HPr is the small phosphocarrier protein of the bacterial sugar phosphotransferase system, and the target here came from Halanaerobiaceae. Its site was a short helical patch together with the loop and strand leading into it.

Target sequence: MKHLQQQVVEIRNKTGIHARSASTLVQKANSFYSEISLVYEGKEADAKSILAVMSLGIDYGREVVVKAEGEDEEFAIKTLTEFINDLEDGE

Starting sequence of the 94-residue minibinder: MSRDKRILLNVFAKLMNIVEEIMRIKEGEASERNIRRLRELKREMERYYRILGEVTDPELRDVRRMLVDDIRYLKGNIDRIIRRFRREMRRRRQ

Predicted complex (target, then binder):
Amino acid sequence: MKHLQQQVVEIRNKTGIHARSASTLVQKANSFYSEISLVYEGKEADAKSILAVMSLGIDYGREVVVKAEGEDEEFAIKTLTEFINDLEDGE
Amino acid sequence: MSRDKRILLNVFAKLMNIVEEIMRIKEGEASERNIRRLRELKREMERYYRILGEVTDPELRDVRRMLVDDIRYLKGNIDRIIRRFRREMRRRRQ
Repeated sequence: MKHLQQQVVEIRNKTGIHARSASTLVQKANSFYSEISLVYEGKEADAKSILAVMSLGIDYGREVVVKAEGEDEEFAIKTLTEFINDLEDGE
Repeated sequence: MSRDKRILLNVFAKLMNIVEEIMRIKEGEASERNIRRLRELKREMERYYRILGEVTDPELRDVRRMLVDDIRYLKGNIDRIIRRFRREMRRRRQ
């Protein structure tokens, strides 16, 4: 069985990934051993850094790529993708 | 707005600019110029780390800690980028 190394996710919540959602995403990313990055509009940021994630300015109606490499990469991608997909407005 | 909150907001804005430049350099050419710039950015982050030490408002403690921890983490990232750049430059010379 092949490991998933990346997944494209559409940003469906109106606020995107800012402040509180970025903090939660970073906390989840830090719980994994894998290296994890987010790719947004040609920029790649370390998902374990709140400053890097905030600097991407991930907005509604765009796509982000979640990348993970490491022993728990599949679980990391699944968890972070589900988090992004489940975001609600105001988060 | 309190003095401590102004400090945090200013530091946050400056650190965001630094991180954006690190991300751009990471994807750029492995060169001595870029290594020197990364070292300058690391020193700038160390200055902001010290400025954050001036924030004592207990209501801002969690935000300050998050920024301090992120600076430490990002300095590690810079070191890794520099090591990768040096490896790439050695390969080109061989």

On HPr, Ile50, Leu51, Ala52 and Met54 formed a hydrophobic surface beside Ser55. The loop supplied Lys48 and Ser49, and the strands supplied the acidic Glu35, Glu44 and Asp46. The binder faced this site with its first and third helices. Every structure was computed, and every statement about binding rests on a prediction rather than a measurement. Each variant was made by mutating the best binder so far, called the parent.

The first variant changed Leu15 to Lys and Met23 to Leu, both in helix 1. Leu15 had rested on the target's Leu51, and Met23 on its Ala45 and Ala52. Introduced into the binder, the pair compromised predicted affinity. The variant could not be placed reliably on HPr. A charge beside Leu51 may have been costly, but the two mutations were not separated.

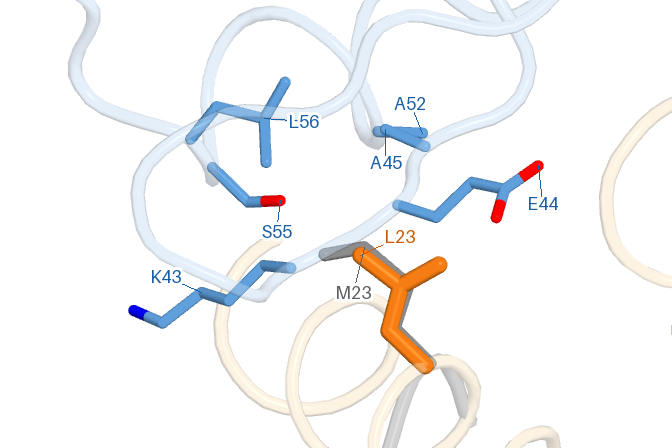
Met23 to Leu, overlaid on the parent's pose near HPr Ala45 and Ala52, with the old side chain gray, the new one orange and target residues blue. Only one of the repeated predictions is pictured each time, with dashes for its possible hydrogen bonds; the description keeps to bonds found in a majority of the models.

Tyr73 to Arg altered a helix 3 residue that hydrogen-bonded to the target's Asp46 and lay against Asp46, Lys48 and Ser49. What came of it was a decline in predicted binding, and the docking became uncertain. Arginine could in principle pair with Asp46, but it probably made a poor substitute for a flat ring and brought positive charge near Lys48.

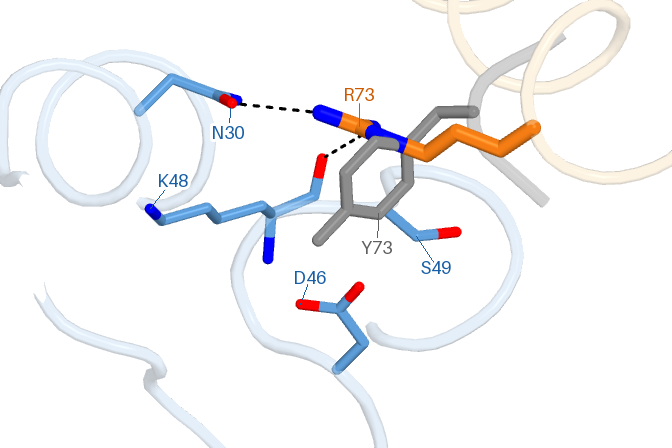
Tyr73 to Arg, with HPr Asp46, Lys48 and Ser49.

Leu15 to Gly removed a side chain that leaned on the target's Leu51. For this variant, predicted affinity rose, and it became the parent. Gly15 only grazed Leu51, and the binder's Met23 lost its contact with HPr Ala52. Lost contacts do not explain a gain, although the extra room may have let the helices settle differently.

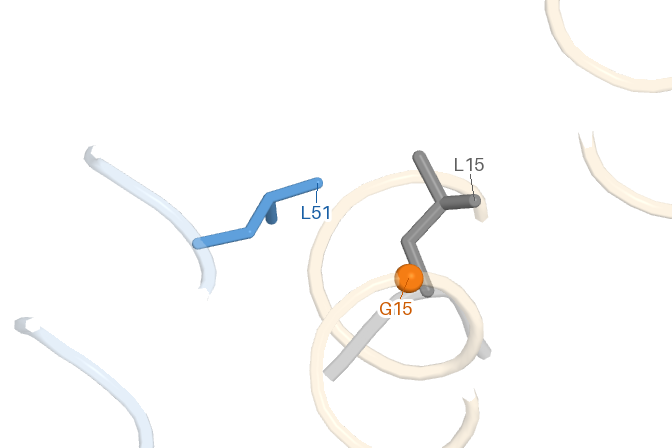
Leu15 to Gly, beside HPr Leu51.

Met23 to Ser was combined with Leu67 to Trp. Met23 still touched the target's Ala45, and Leu67, in helix 3, had started out against its Leu51. Together the mutations severely compromised predicted affinity, leaving no dependable model of the complex. The bulky indole may have crowded Leu51, or serine may have given up useful packing.

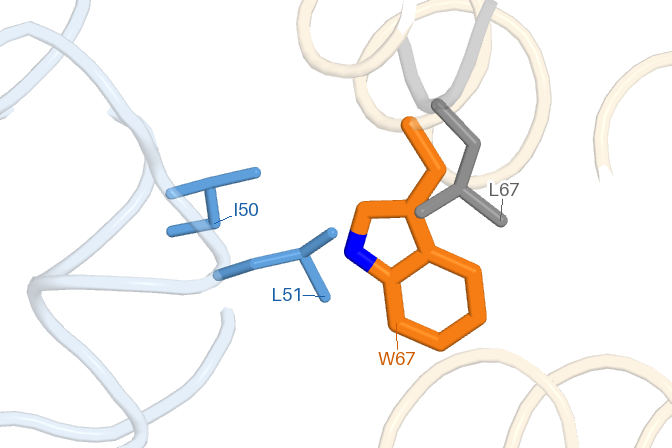
Leu67 to Trp, with HPr Ile50 and Leu51.

Asp70 to Glu lengthened a well-connected side chain in helix 3. Asp70 hydrogen-bonded to the target's Ser49 and to the backbone of Ile50 and Leu51, while nestling against those same residues. The result was a steep decline in predicted binding, with no clear placement. Backbone NH groups at the start of a helix are good partners for a carboxylate, and in this parent the extra methylene may have upset the fit.

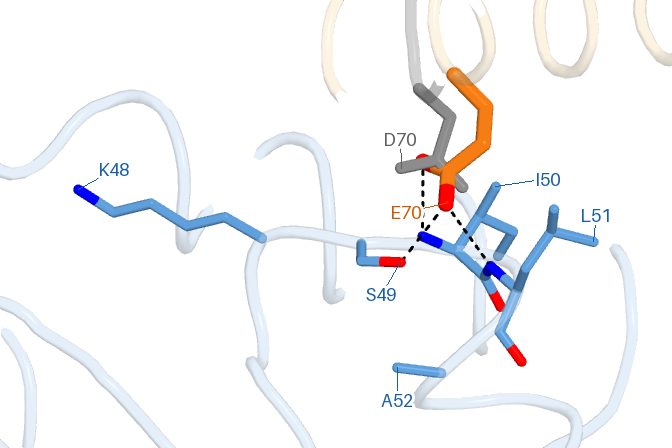
Asp70 to Glu, with HPr Ser49, Ile50 and Leu51.

The next variant paired Phe12 to Lys with Asn77 to Lys. Phe12, in helix 1, had covered the target's Leu51 and Met54, while Asn77, in helix 3, hydrogen-bonded to its Asp46. Predicted affinity rose, and both lysines were carried forward. Lys12 kept the Met54 contact, Lys77 formed a salt bridge with Asp46, and the binder's Leu74 drew away from HPr Ser49 and Leu51. The new charge pair was a plausible source of the gain, though neither mutation was tested alone.

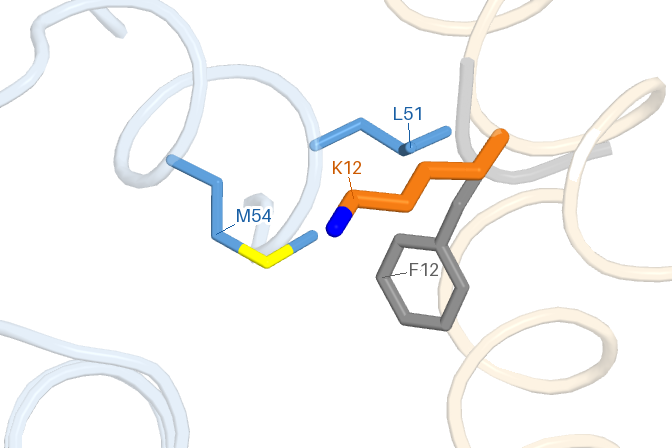
Phe12 to Lys, with HPr Leu51 and Met54.

Glu20 to Ser came with Asp70 to Asn. Glu20, in helix 1, only brushed the target's Lys43 and Ser55, whereas Asp70 held its hydrogen bonds to Ser49 and the adjoining backbone. Introduced together, they gave a badly compromised predicted affinity and no trustworthy pose. Suspicion fell mainly on position 70, since an amide lacks the charge that suits the start of a helix, but Ser20 could have contributed.

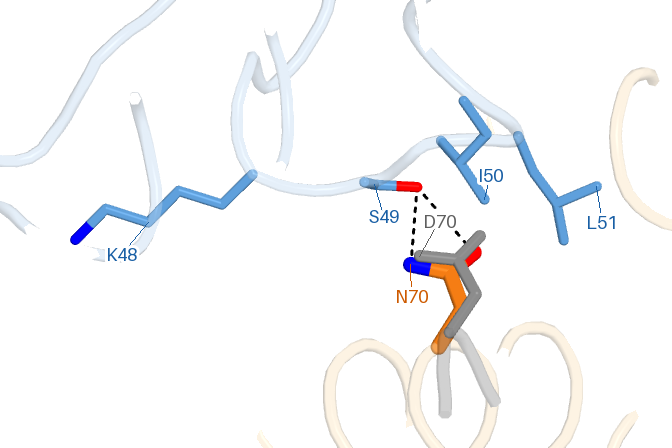
Asp70 to Asn, with HPr Ser49, Ile50 and Leu51.

Val63 to Phe was then joined with Asp70 to Glu. Val63, in helix 3, had no lasting contact with HPr, and Asp70 was still bonded to the target's Ser49, Ile50 and Leu51. This combination brought an improvement in predicted binding and became the parent. Glu70 reproduced the aspartate's hydrogen bonds and packing, while Phe63 made no persistent target contact. The same glutamate had fared very poorly earlier, so its effect evidently depended on context. Phe63, the lysines acquired in between, or both may have helped accommodate it.

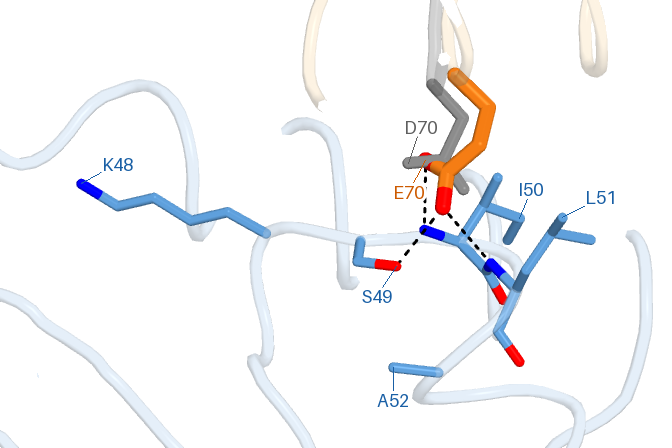
Asp70 to Glu, shown with HPr Lys48 through Ala52.

Val19 to Ser and Lys77 to Arg altered, respectively, a helix 1 contact with the target's Ala52 and the salt bridge to its Asp46. Predicted affinity fell relative to the parent. Yet Ser19 gained a hydrogen bond to HPr Ser49, and Arg77 bridged to Glu35 as well as Asp46. Added polar contacts were therefore no guarantee of progress, and perhaps did not repay the loss of hydrophobic cover over Ala52.

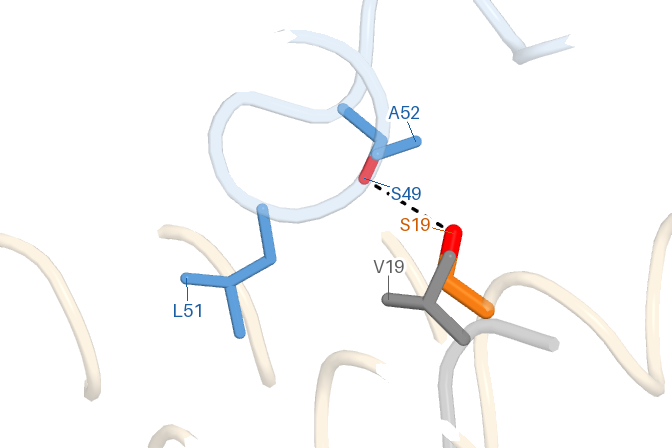
Val19 to Ser, with HPr Ser49, Leu51 and Ala52.

Glu70 to Gln and Lys77 to Ser neutralized both the carboxylate at the target's Ser49, Ile50 and Leu51 and the partner of its Asp46. The predicted affinity was heavily compromised, and the binding geometry was left unresolved. Both charged interactions probably mattered, but their shares could not be assigned.

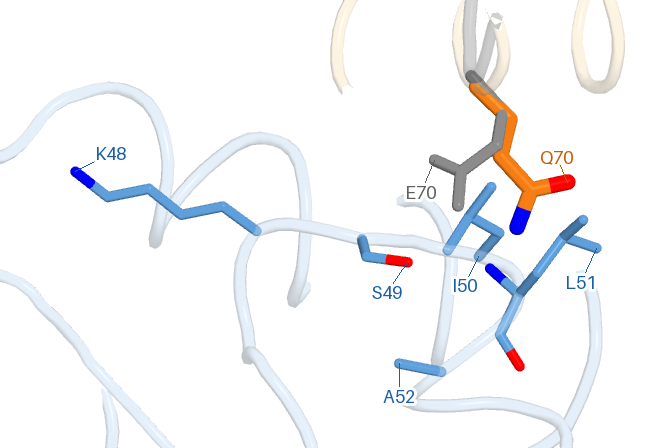
Glu70 to Gln, overlaid on the parent's pose near HPr Ser49, Ile50 and Leu51.

Met66 to Ser shortened a helix 3 side chain that lay against the target's Ile50. A decline in predicted binding followed. Ser66 scarcely reached Ile50, which suggested that methionine's long nonpolar chain had been useful in covering it.

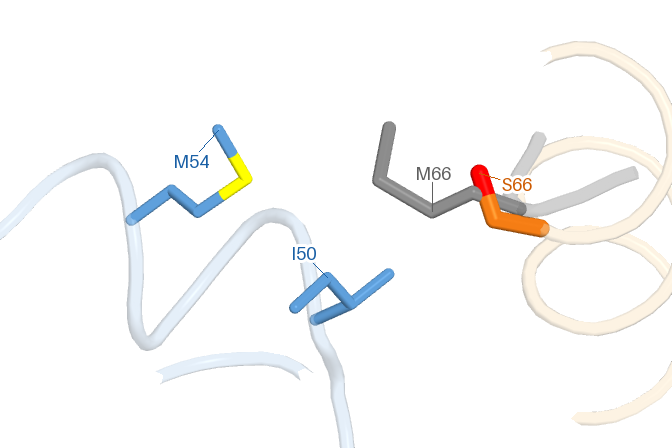
Met66 to Ser, with HPr Ile50 and Met54.

Gly15 to Leu restored the original side chain where glycine skimmed the target's Leu51, and Tyr73 to Leu replaced the ring at its Asp46, Lys48 and Ser49. For this variant, predicted affinity fell sharply, and no reliable arrangement emerged. It reversed an earlier gain and also removed the hydroxyl bonded to Asp46, so either mutation could have hurt.

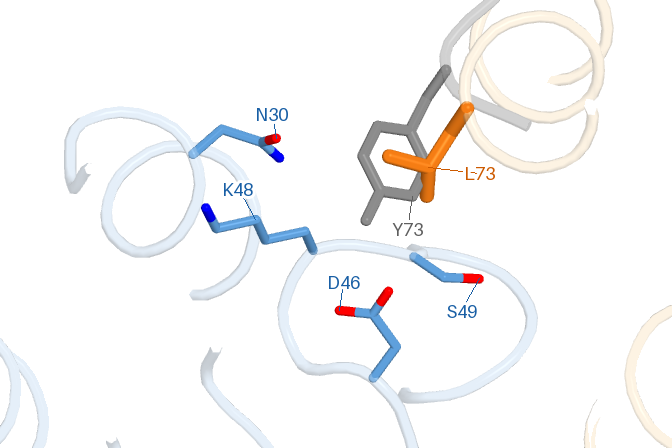
Tyr73 to Leu, with HPr Asp46, Lys48 and Ser49.

Glu70 to Asp was also tried with Tyr73 to Leu. Glu70 gripped the target's Ser49 and the backbone beyond it, and Tyr73 bonded to its Asp46. Predicted affinity was greatly compromised, and the binder's position was uncertain. Aspartate had served in earlier parents, which pointed toward the missing tyrosine, although the shorter acid might no longer have suited this background.

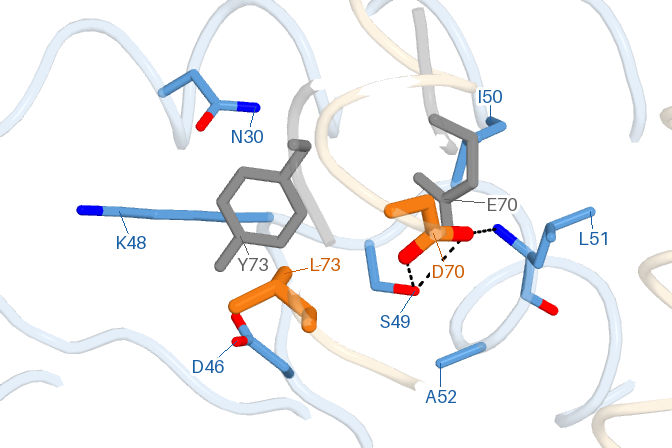
Glu70 to Asp and Tyr73 to Leu, with HPr Asp46 and Lys48 through Ala52.

Gly28 to Ser changed a binder loop residue with no regular target contact. It produced essentially no shift in predicted binding, and the parent was retained. Ser28 likewise stayed clear of HPr. The binder's Met23 picked up contacts with the target's Glu44 and Asp46, to no evident benefit.

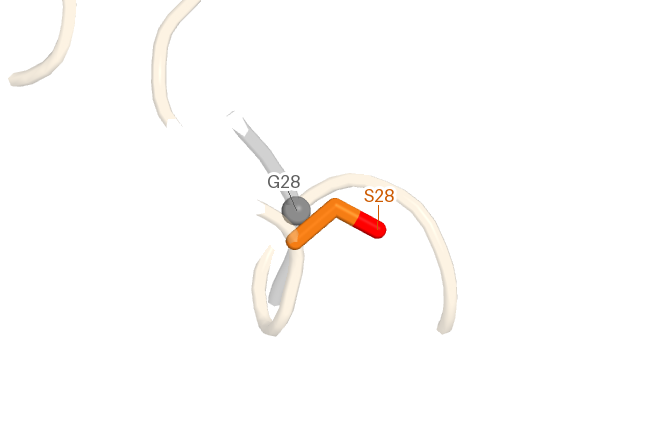
Gly28 to Ser, with no HPr residue close enough to be drawn.

Glu70 to Asp with Tyr73 to Phe shortened the acid at the target's Ser49 and kept the ring beside its Asp46 and Lys48, minus the hydroxyl. Predicted affinity fell far below the parent's, without a credible docked structure. An aromatic ring was thus not sufficient alongside Asp70. The hydrogen bond to Asp46 may have been needed, though the change at position 70 clouded that inference.

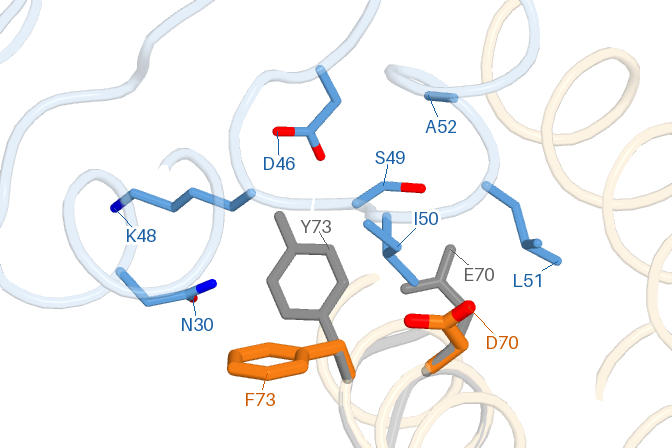
Glu70 to Asp and Tyr73 to Phe, overlaid on the parent's pose near HPr Asp46, Lys48 and Ser49.

Asn34 to Tyr, at a helix 2 position with no sustained target contact, accompanied Tyr73 to Trp, at the ring lying against HPr Asp46, Lys48 and Ser49. The pair strongly compromised predicted affinity, and the complex could not be modelled with confidence. Tryptophan is larger and holds its hydrogen-bond donor in a different place, which may have spoiled the fit, but an indirect effect of Tyr34 was not excluded.

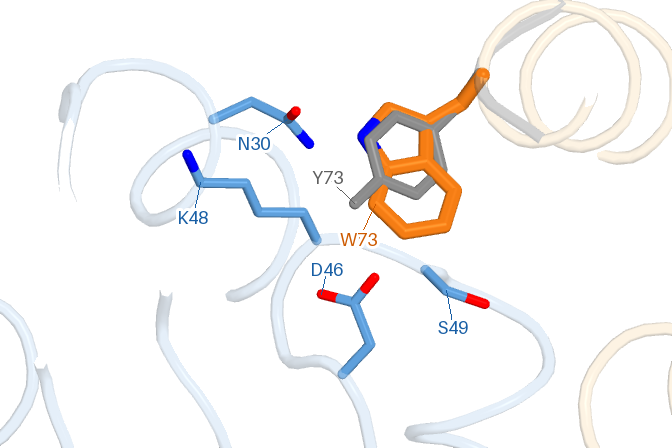
Tyr73 to Trp, with HPr Asp46, Lys48 and Ser49.

The best design overall carried Phe12 to Lys, Leu15 to Gly, Val63 to Phe, Asp70 to Glu and Asn77 to Lys. Its predicted binding was far better than that of the starting design, and its interface was modelled with confidence.

Final sequence: MSRDKRILLNVKAKGMNIVEEIMRIKEGEASERNIRRLRELKREMERYYRILGEVTDPELRDFRRMLVDEIRYLKGKIDRIIRRFRREMRRRRQ

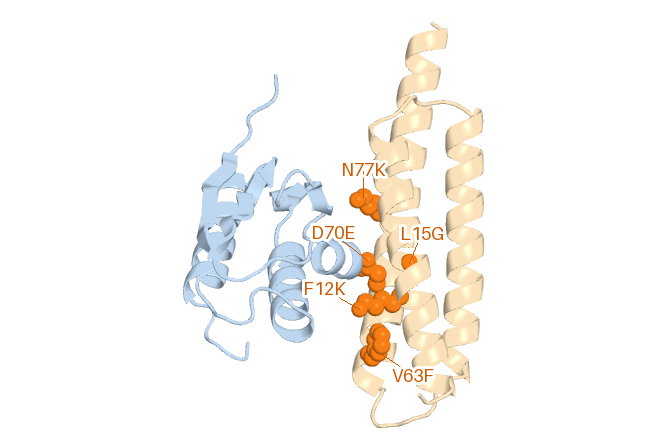
The final complex, with HPr pale blue, the binder pale orange and the side chains that differ from the start as orange spheres.

The predictions favored a polar core on the binder's helix 3. Position 70 called for a carboxylate facing HPr Ser49 and the backbone of Ile50 and Leu51, with glutamate succeeding only in the company of Lys12, Phe63 and Lys77. Position 73 favored tyrosine, with its ring against the target's loop and its hydroxyl on Asp46, and every variant that replaced it lost ground. Lysine at 77 supplied a salt bridge to the same aspartate.

Around that core, the favored design kept nonpolar side chains: Met66 on the target's Ile50, Val19 on its Ala52, and Met16, never varied, across its Leu51, Met54 and Ser55. At position 15, glycine was preferred to leucine. The predictions argued against replacing Tyr73 or putting serine at 66 and, less directly because the mutations came in pairs, against a neutral amide at 70, serine at 19 or tryptophan at 67.